Engineer: The target is a bacterial Colicin D immunity protein domain-containing protein, with this sequence: MTDLQGFHNKVMNFMVKLRNENVFDDSLYDEIFGTLEIFVEEWKTQDSIPKETFIICLYLTDFLAGGSRFLSDEDNEKLENACNAVHELFTTLED

The starting binder is this antibody Fv: VH: EVQLVQSGAEVKKPGASVKVSCKASGYYFVVQEHHWVRQAPGQGLEWIGYILAGLGSTTYRRKFQGRVTMTADTSTSTVYMELSSLRSEDTAVYYCARGRFGLLYYALRYWGQGTLVTVSS VL: DVQVTQSPSSLSASVGDRVTITCRSSQSLLDSDGYDELSWYLHKPGKAPQLLIYEASNRASGVPDRFSGSGSGTDFTLTISSLQPEDFATYYCQQYSELPYTFGQGTKVEIK

The predicted pose of the binder on its target:
Amino acid sequence: MTDLQGFHNKVMNFMVKLRNENVFDDSLYDEIFGTLEIFVEEWKTQDSIPKETFIICLYLTDFLAGGSRFLSDEDNEKLENACNAVHELFTTLED
Amino acid sequence: EVQLVQSGAEVKKPGASVKVSCKASGYYFVVQEHHWVRQAPGQGLEWIGYILAGLGSTTYRRKFQGRVTMTADTSTSTVYMELSSLRSEDTAVYYCARGRFGLLYYALRYWGQGTLVTVSS
Amino acid sequence: DVQVTQSPSSLSASVGDRVTITCRSSQSLLDSDGYDELSWYLHKPGKAPQLLIYEASNRASGVPDRFSGSGSGTDFTLTISSLQPEDFATYYCQQYSELPYTFGQGTKVEIK
């Protein structure tokens, strides 16, 4: 069973590393995205999304959409790719 | 309505520790940054550090490293700032303040009422 | 650390006067989105600081329009277009472009 609180903590850790350490943690991002794929499949069969998870996902998309003046060109490309991937994943909820 | 309510005034001797509380209401506590700022008598405002409440992750101003500890209790929506090895120059009003969490840093919109800490020999 | 320096440290003015306070930063405060990460606070004895201006020029909710902020990069100005009796206070600029947050030394505004 997917742990909502564990997911929230991973997303918050990823955002803190990105802002405070100027690090795109690839491994942590991969875990986050994989878990989000599972959640999106579950949400497709439901009328609702948990409020806390929705709030955390809003922050995540904000972070991924923004650039950082301290990140390398490579890391900013990772941000752009992650932003596009997460947005594409969420658009599948329109079905 | 956003509110930050701090614990009452404290009187301490040099070498002691003080722990000031800041109870938050009116918003989702976990994703918010809580900053601490102090003002010594006759002085300006001085930033101490912040805590991201949900993770407990902290950042402290260098001069306070090793003497300050910030913690959060999500069950009571309360953050704490503990300052150890107190000196007379630590006499100040201590404020908690809320900034927005995001990719960039933000201004401090909401402030607690302040807690006077007096350090006297 | 980013240093911010205010001028003047104090001033006296009459009700109705235009008051100008300056703040200079040791480095540019302009963020990646083109906004300056500088705020202004009003502080009265015995009260919590009050946010007046954020992003150099945006008034916080509930702040009277006689308060305005201007400037960009390293040089910023707070203007009170017509000083009122309740504007007696100490004013602080503060940069939030990087940690640690730093405040100017303050400007005490006294009503004659």
């Amino acid at each position: 069973m997917t742990d909502l609180q564990g997911f929230h903590n991973k997303v918050m850790n990823f955002m803190v590393k990105l802002r405070n350490e100027n690090v795109f943690d690839d491994s942590l991002y991969d875990e986050i995205f994989g878990t989000l794929e599972i959640f999106v499949e579950e949400w497709k069969t439901q009328d609702s999304i948990p409020k806390e998870t929705f709030i955390i996902c809003l922050y995540l998309t904000d972070f991924l959409a923004g650039g950082s003046r301290f990140l390398s060109d490579e890391d900013n490309e990772k941000l752009e790719n992650a932003c596009n991937a997460v947005h594409e994943l969420f658009t599948t909820l329109e079905d | 309505e956003v509110q930050l309510v701090q614990s009452g005034a404290e009187v301490k001797k040099p070498g002691a520790s003080v722990k000031v509380s800041c109870k938050a209401s009116g918003y989702y506590f976990v994703v918010q940054e809580h900053h601490w700022v102090r003002q010594a008598p006759g002085q300006g405002l001085e930033w101490i550090g912040y805590i991201l409440a949900g993770l407990g992750s902290t950042t402290y101003r260098r001069k306070f490293q090793g003497r300050v500890t910030m913690t959060a209790d999500t069950s009571t929506s309360t953050v704490y700032m503990e300052l150890s090895s107190l000196r007379s120059e630590d006499t100040a009003v201590y404020y908690c303040a809320r900034g927005r969490f995001g990719l960039l840093y933000y201004a401090l919109r909401y402030w607690g009422q302040g807690t006077l800490v007096t350090v006297s020999s | 650390d980013v240093q911010v320096t205010q001028s003047p440290s104090s001033l006296s003015a009459s009700v109705g006067d235009r008051v100008t306070i300056t703040c200079r930063s040791s480095q540019s405060l302009l963020d990646s989105d083109g906004y300056d990460e500088l705020s202004w606070y009003l502080h009265k004895p015995g009260k919590a600081p009050q946010l007046l201006i954020y992003e150099a020029s945006n008034r916080a909710s509930g702040v009277p329009d006689r308060f305005s902020g201007s400037g960009s990069g390293t040089d910023f100005t707070l203007t009170i277009s017509s000083l009122q009796p309740e504007d007696f206070a100490t004013y602080y600029c503060q940069q939030y472009s990087e940690l640690p947050y730093t405040f100017g030394q303050g400007t005490k505004v006294e009503i004659k």

Where do they meet?

Analyst: On a mostly helical face of the target. Met12, Met15, Val16, Tyr59 and Phe63 offer hydrophobic surface, Arg19, Asn20 and Asp62 offer polar partners, and a loop runs from Gly66 to Phe70. Target residues have no prefix, while H: and L: mark the binder's heavy and light chains, each numbered sequentially. All structures and binding effects here are computed, and none has been checked by experiment.

Engineer: The first trial is H:Y28S, in CDR-H1. What does it do?

Analyst: H:Tyr28 hydrogen bonds to Glu52 and rests against both Glu52 and Ile55. With serine, predicted affinity is lower, so the start remains the incumbent, the best design so far. The variant has no reliable pose, but serine is probably too short to replace the ring's contacts.

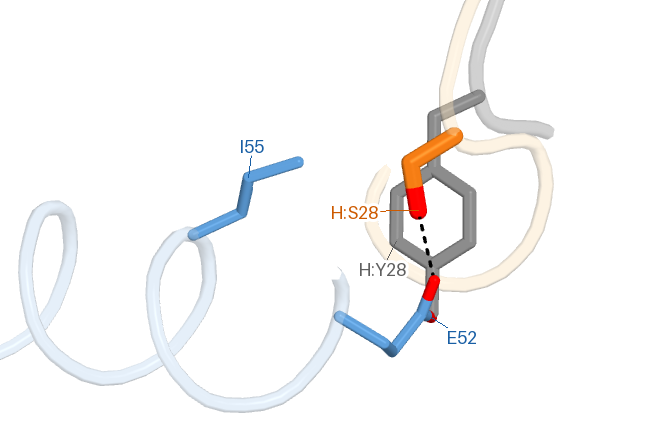
H:Y28S beside Glu52 and Ile55, with the old side chain gray, the new one orange and target residues blue. In every panel, a dashed line is a polar contact in that particular model; the description keeps to bonds found in a majority of the models.

Engineer: What about H:V30F, in the same loop?

Analyst: H:Val30 lies against Met12. Computed binding is essentially unchanged, and valine stays. Phenylalanine reaches His8 and Ile56 instead, while L:Ser97 loses its backbone hydrogen bond to Arg69. The gains and losses may cancel.

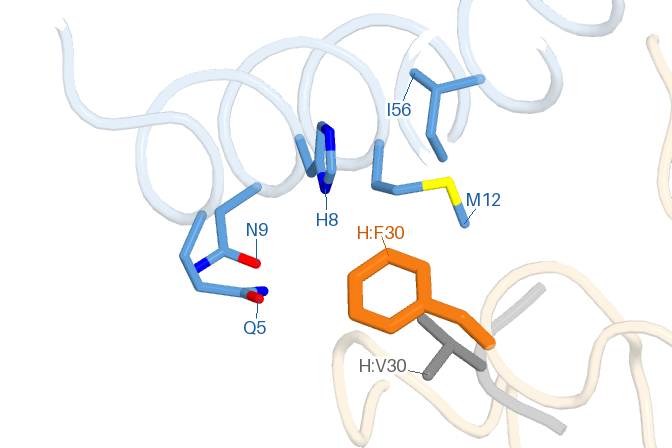
H:V30F with target residues His8, Met12 and Ile56.

Engineer: And a smaller side chain there, H:V30A?

Analyst: This trims the same valine next to Met12. Predicted affinity holds about level, and the incumbent stands. Alanine only grazes Met12, which suggests that this particular contact contributes little.

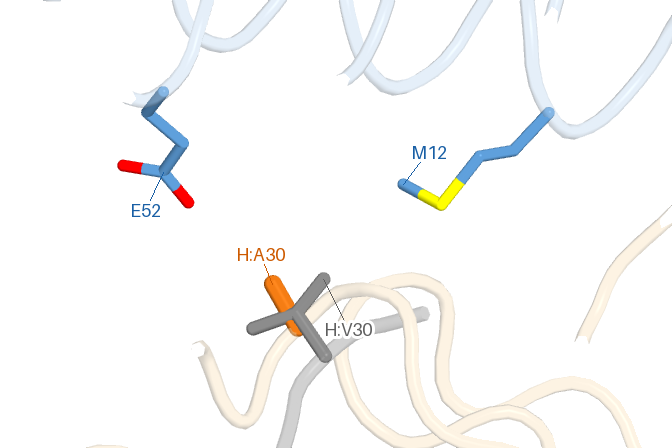
H:V30A near target Met12 and Glu52.

Engineer: How does H:T59I fare, in CDR-H2?

Analyst: H:Thr59 makes only glancing contact with Asn20. The substitution is predicted to stabilize the complex and is carried forward. Isoleucine also just brushes Asn20, but elsewhere H:Gln32 gains a hydrogen bond to the target's Tyr59, and H:Leu52 leaves Met12. The local contacts don't explain the gain, so the effect may be indirect.

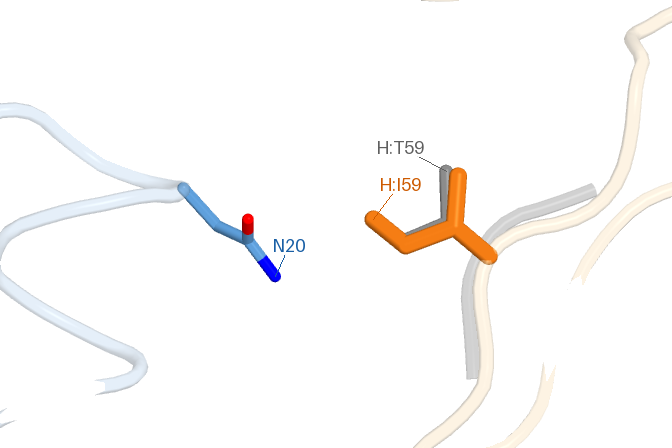
H:T59I beside target Asn20.

Engineer: What happens with H:G102E, in CDR-H3?

Analyst: H:Gly102 hydrogen bonds to Arg19 through its backbone. Computed binding goes down sharply, and glycine is retained. No dependable pose emerges. The loop may need glycine's small size or unusual backbone freedom, and a glutamate could also be repelled by Asp62.

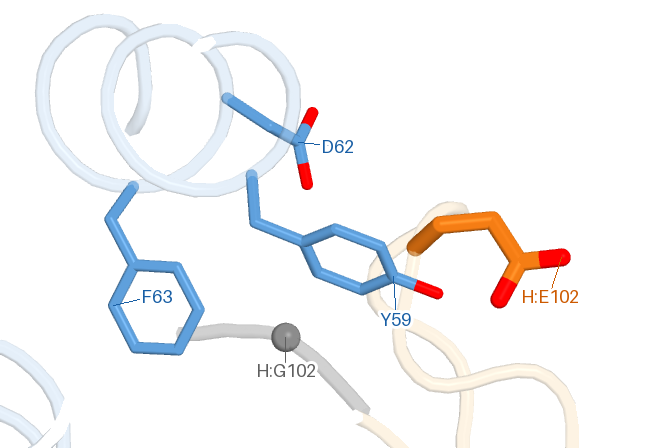
H:G102E laid onto the earlier design's pose, with target Tyr59, Asp62 and Phe63.

Engineer: And its neighbor, H:F101H?

Analyst: In the incumbent, H:Phe101 nestles among the target's Met15, Arg19, Tyr59 and Phe63. Histidine is predicted to destabilize the complex severely and is dropped. Its placement is uncertain, but a smaller, more polar ring likely suits this largely hydrophobic patch poorly.

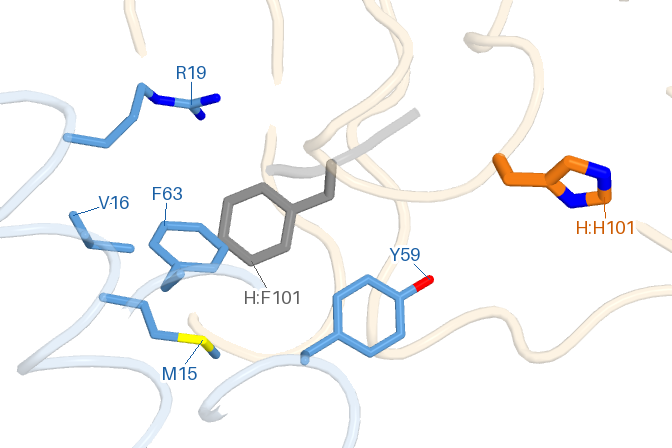
H:F101H overlaid on the earlier pose, among target Met15, Val16, Arg19, Tyr59 and Phe63.

Engineer: What does H:Y50E do in CDR-H2?

Analyst: H:Tyr50 hydrogen bonds to Arg19 and Asn20. Predicted affinity is far lower with glutamate, so tyrosine stays. The variant cannot be placed with confidence. Although an acid near arginine sounds attractive, Arg19 already pairs with H:Glu33, and another carboxylate may crowd in charge without matching tyrosine's reach.

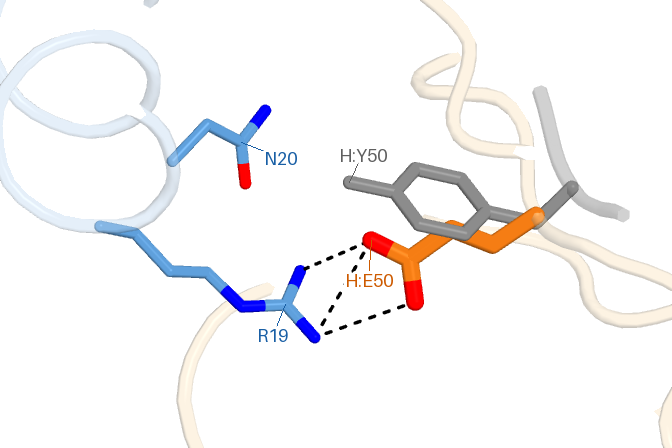
H:Y50E with target Arg19 and Asn20.

Engineer: What comes of H:I59Y?

Analyst: H:Ile59 has just its light touch on Asn20. Computed binding goes down steeply, and the incumbent keeps isoleucine. There is no trustworthy pose to inspect. Since isoleucine improves on threonine, the position may favor a compact hydrophobic group and lack room for an aromatic ring.

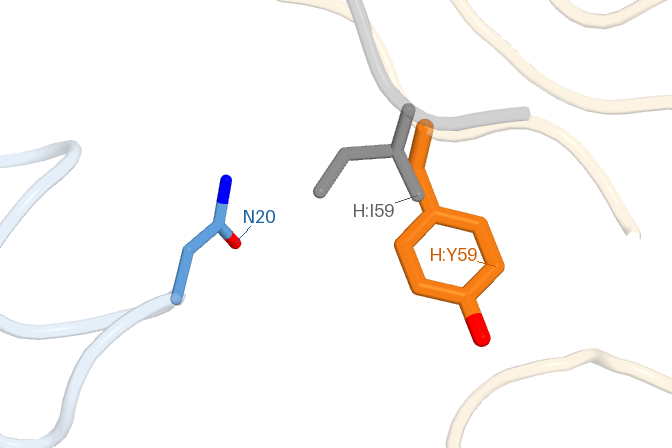
H:I59Y placed on the earlier pose, next to target Asn20.

Engineer: How about H:Y105E, in CDR-H3?

Analyst: H:Tyr105 leans on Arg19 and hydrogen bonds to Asn20. This substitution is predicted to destabilize the complex greatly and is not kept. The bound arrangement is unresolved. Plausibly, the ring gives Arg19 a broad surface to lie against, which a negative charge cannot replace.

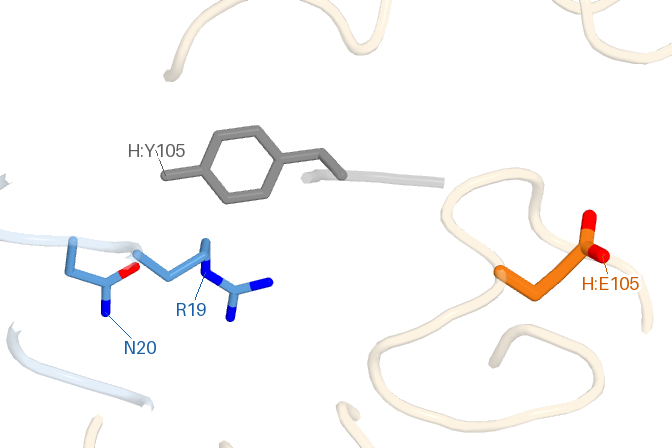
H:Y105E superimposed on the earlier pose, with target Arg19 and Asn20.

Engineer: What is the effect of H:L55T, in CDR-H2?

Analyst: H:Leu55 contacts Asn9, Met12 and Asn13. Predicted affinity is higher with threonine, making this the new incumbent. H:Thr55 keeps only Met12, but H:Val31 and H:Leu52 now meet Met12 too, and H:Ser57 meets Val16. Meanwhile H:Val30 leaves Met12, and Arg19 loses its hydrogen bond with H:Tyr50 and its packing with H:Phe101. The shorter side chain may let its neighbors settle against the helix.

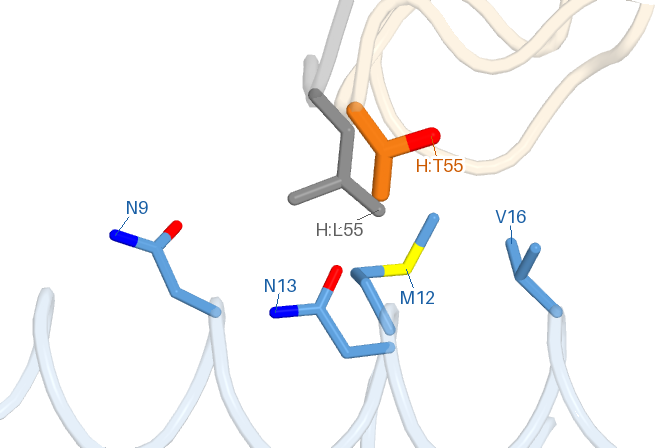
H:L55T alongside target Asn9, Met12, Asn13 and Val16.

Engineer: And H:F101W?

Analyst: H:Phe101 now touches the target's Met15, Tyr59 and Phe63. Computed binding goes up, and tryptophan joins the incumbent. It preserves those contacts and adds Met12. H:Tyr50 regains its hydrogen bond to Arg19, though H:Ser57 lets go of Val16 and Asn20. Taken with the histidine result, this suggests the patch rewards a large hydrophobic ring.

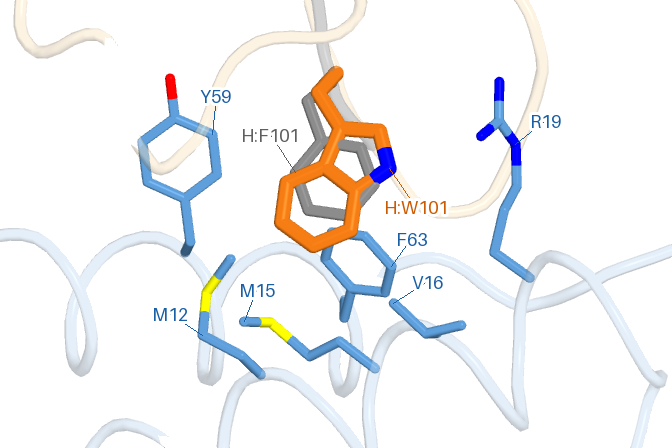
H:F101W amid target Met12, Met15, Val16, Arg19, Tyr59 and Phe63.

Engineer: What does the isomer swap H:L52I do in CDR-H2?

Analyst: H:Leu52 sits against Met12. Isoleucine is predicted to stabilize the complex, so it is adopted. It contacts Val16 instead, while new packing joins H:Tyr28 to Ile56, H:Val30 to Met12 and H:Tyr50 to Asn20. H:Val31 leaves Met12, and Arg19 loses hydrogen bonds with H:Tyr50 and the H:Leu104 backbone. Branching nearer the backbone may fit this helix better, especially with H:Trp101 already covering Met12.

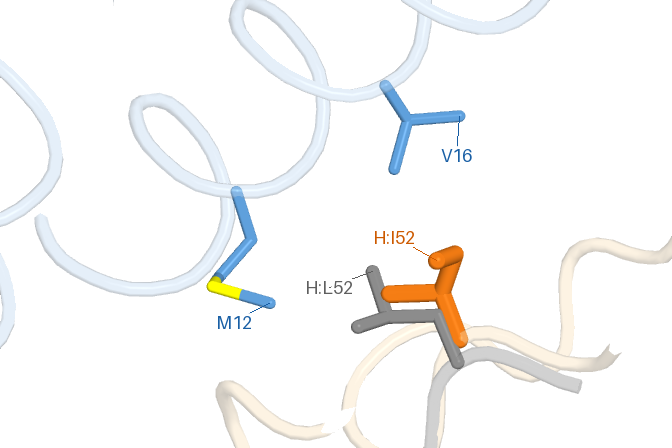
H:L52I with target Met12 and Val16.

Engineer: On the light chain, what about L:S97W?

Analyst: L:Ser97, in CDR-L3, makes a backbone hydrogen bond to Arg69. Predicted affinity is about the same, so serine remains. Tryptophan keeps that bond and lies against Arg69, and H:Tyr50 and the H:Leu104 backbone recover their bonds to Arg19. Why these extra contacts bring no benefit is unclear.

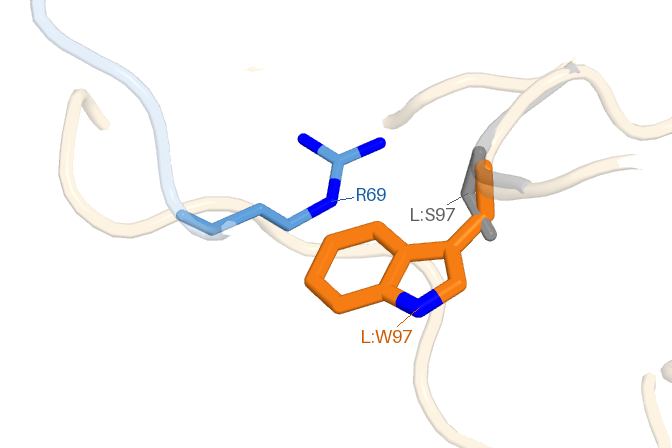
L:S97W beside target Arg69.

Engineer: How does H:R100Y fare, in CDR-H3?

Analyst: H:Arg100 forms a salt bridge with Asp62. With tyrosine, computed binding goes down by a wide margin, and arginine stays. Tyrosine finds no lasting partner on the target. H:Gly102 also loses its bond to Arg19, and H:Leu103 comes away from Gly67 and Ser68. New contacts from H:Tyr28, H:Val31 and H:Tyr50 do not compensate. The salt bridge probably helps position the whole loop.

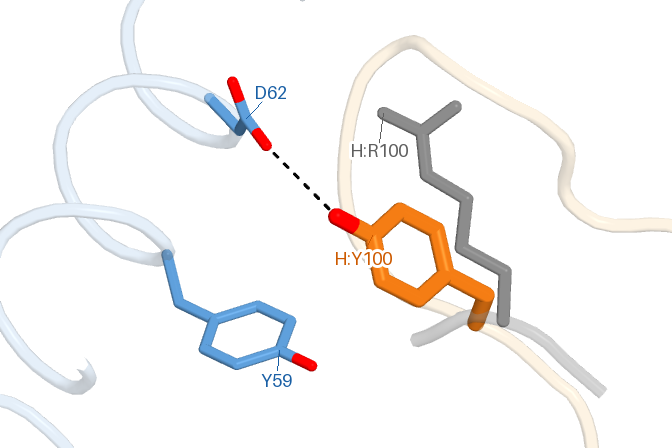
H:R100Y with target Tyr59 and Asp62.

Engineer: What happens with H:V30L?

Analyst: H:Val30 rests on Met12 in the incumbent. Predicted affinity is lower with leucine, which is set aside. It only skims Met12 and Glu52, and H:Tyr28 loses contact with Ile56. Size alone is an unlikely explanation, since phenylalanine and alanine are both tolerated in the starting design. Leucine's shape or the changed surroundings may be responsible.

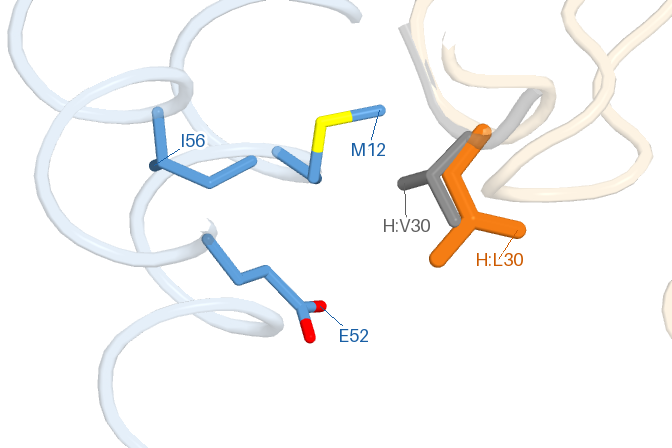
H:V30L near target Met12, Glu52 and Ile56.

Engineer: And L:S97N?

Analyst: L:Ser97 still holds Arg69 through its backbone. Computed binding hardly moves, leaving the incumbent in place. Asparagine makes the same bond, as tryptophan does, so the side chain probably matters little to this main-chain interaction.

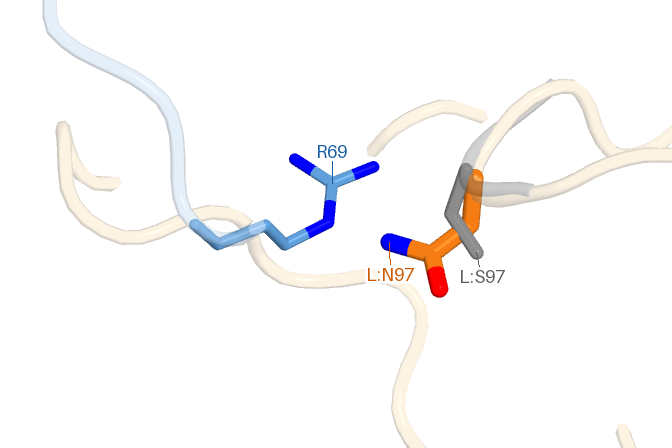
L:S97N next to target Arg69.

Engineer: Which design comes out best overall?

Analyst: The one carrying H:T59I, H:L55T, H:F101W and H:L52I: VH: EVQLVQSGAEVKKPGASVKVSCKASGYYFVVQEHHWVRQAPGQGLEWIGYIIAGTGSTIYRRKFQGRVTMTADTSTSTVYMELSSLRSEDTAVYYCARGRWGLLYYALRYWGQGTLVTVSS VL: DVQVTQSPSSLSASVGDRVTITCRSSQSLLDSDGYDELSWYLHKPGKAPQLLIYEASNRASGVPDRFSGSGSGTDFTLTISSLQPEDFATYYCQQYSELPYTFGQGTKVEIK

Its predicted affinity is far higher than the start's, and its interface is modeled with confidence.

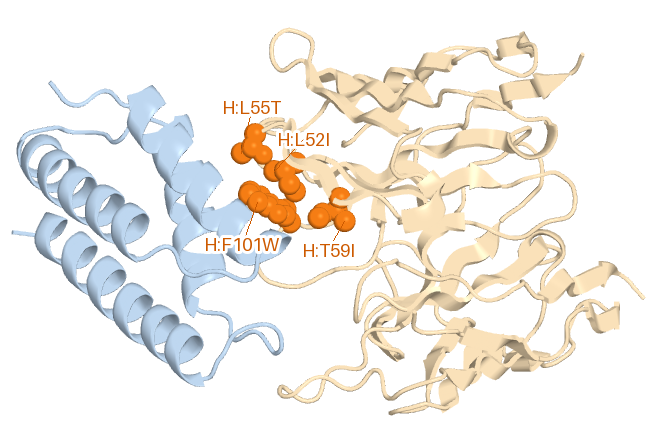
The whole final complex, with the target pale blue, the binder pale orange and side chains that differ from the start as orange spheres.

Engineer: So what does this target want from a binder?

Analyst: The predictions favor an interface built around CDR-H3. H:Trp101 spreads a large aromatic surface over the target's Met12, Met15, Val16, Tyr59 and Phe63. Beside it, H:Arg100 supplies a positive charge for Asp62, and H:Gly102 offers its backbone to Arg19. Tyrosines are favored at H:50 and H:105, around Asn20 and Arg19, and at H:28, against Glu52, Ile55 and Ile56.

In CDR-H2, they favor compact, beta-branched side chains: H:Ile52 on Val16, H:Thr55 on Met12 and Val16, and H:Ile59 on Asn20. The final model also has salt bridges from H:Glu33 to Arg19 and L:Glu37 to Arg69, with H:Leu103 and H:Leu104 against the target loop, though no trial tests those residues.

The predictions argue against glutamate at H:50, H:102 or H:105, histidine at H:101, tyrosine at H:59 or H:100, serine at H:28 and leucine at H:30. L:97 tolerates quite different side chains, but added contact there does not raise predicted affinity.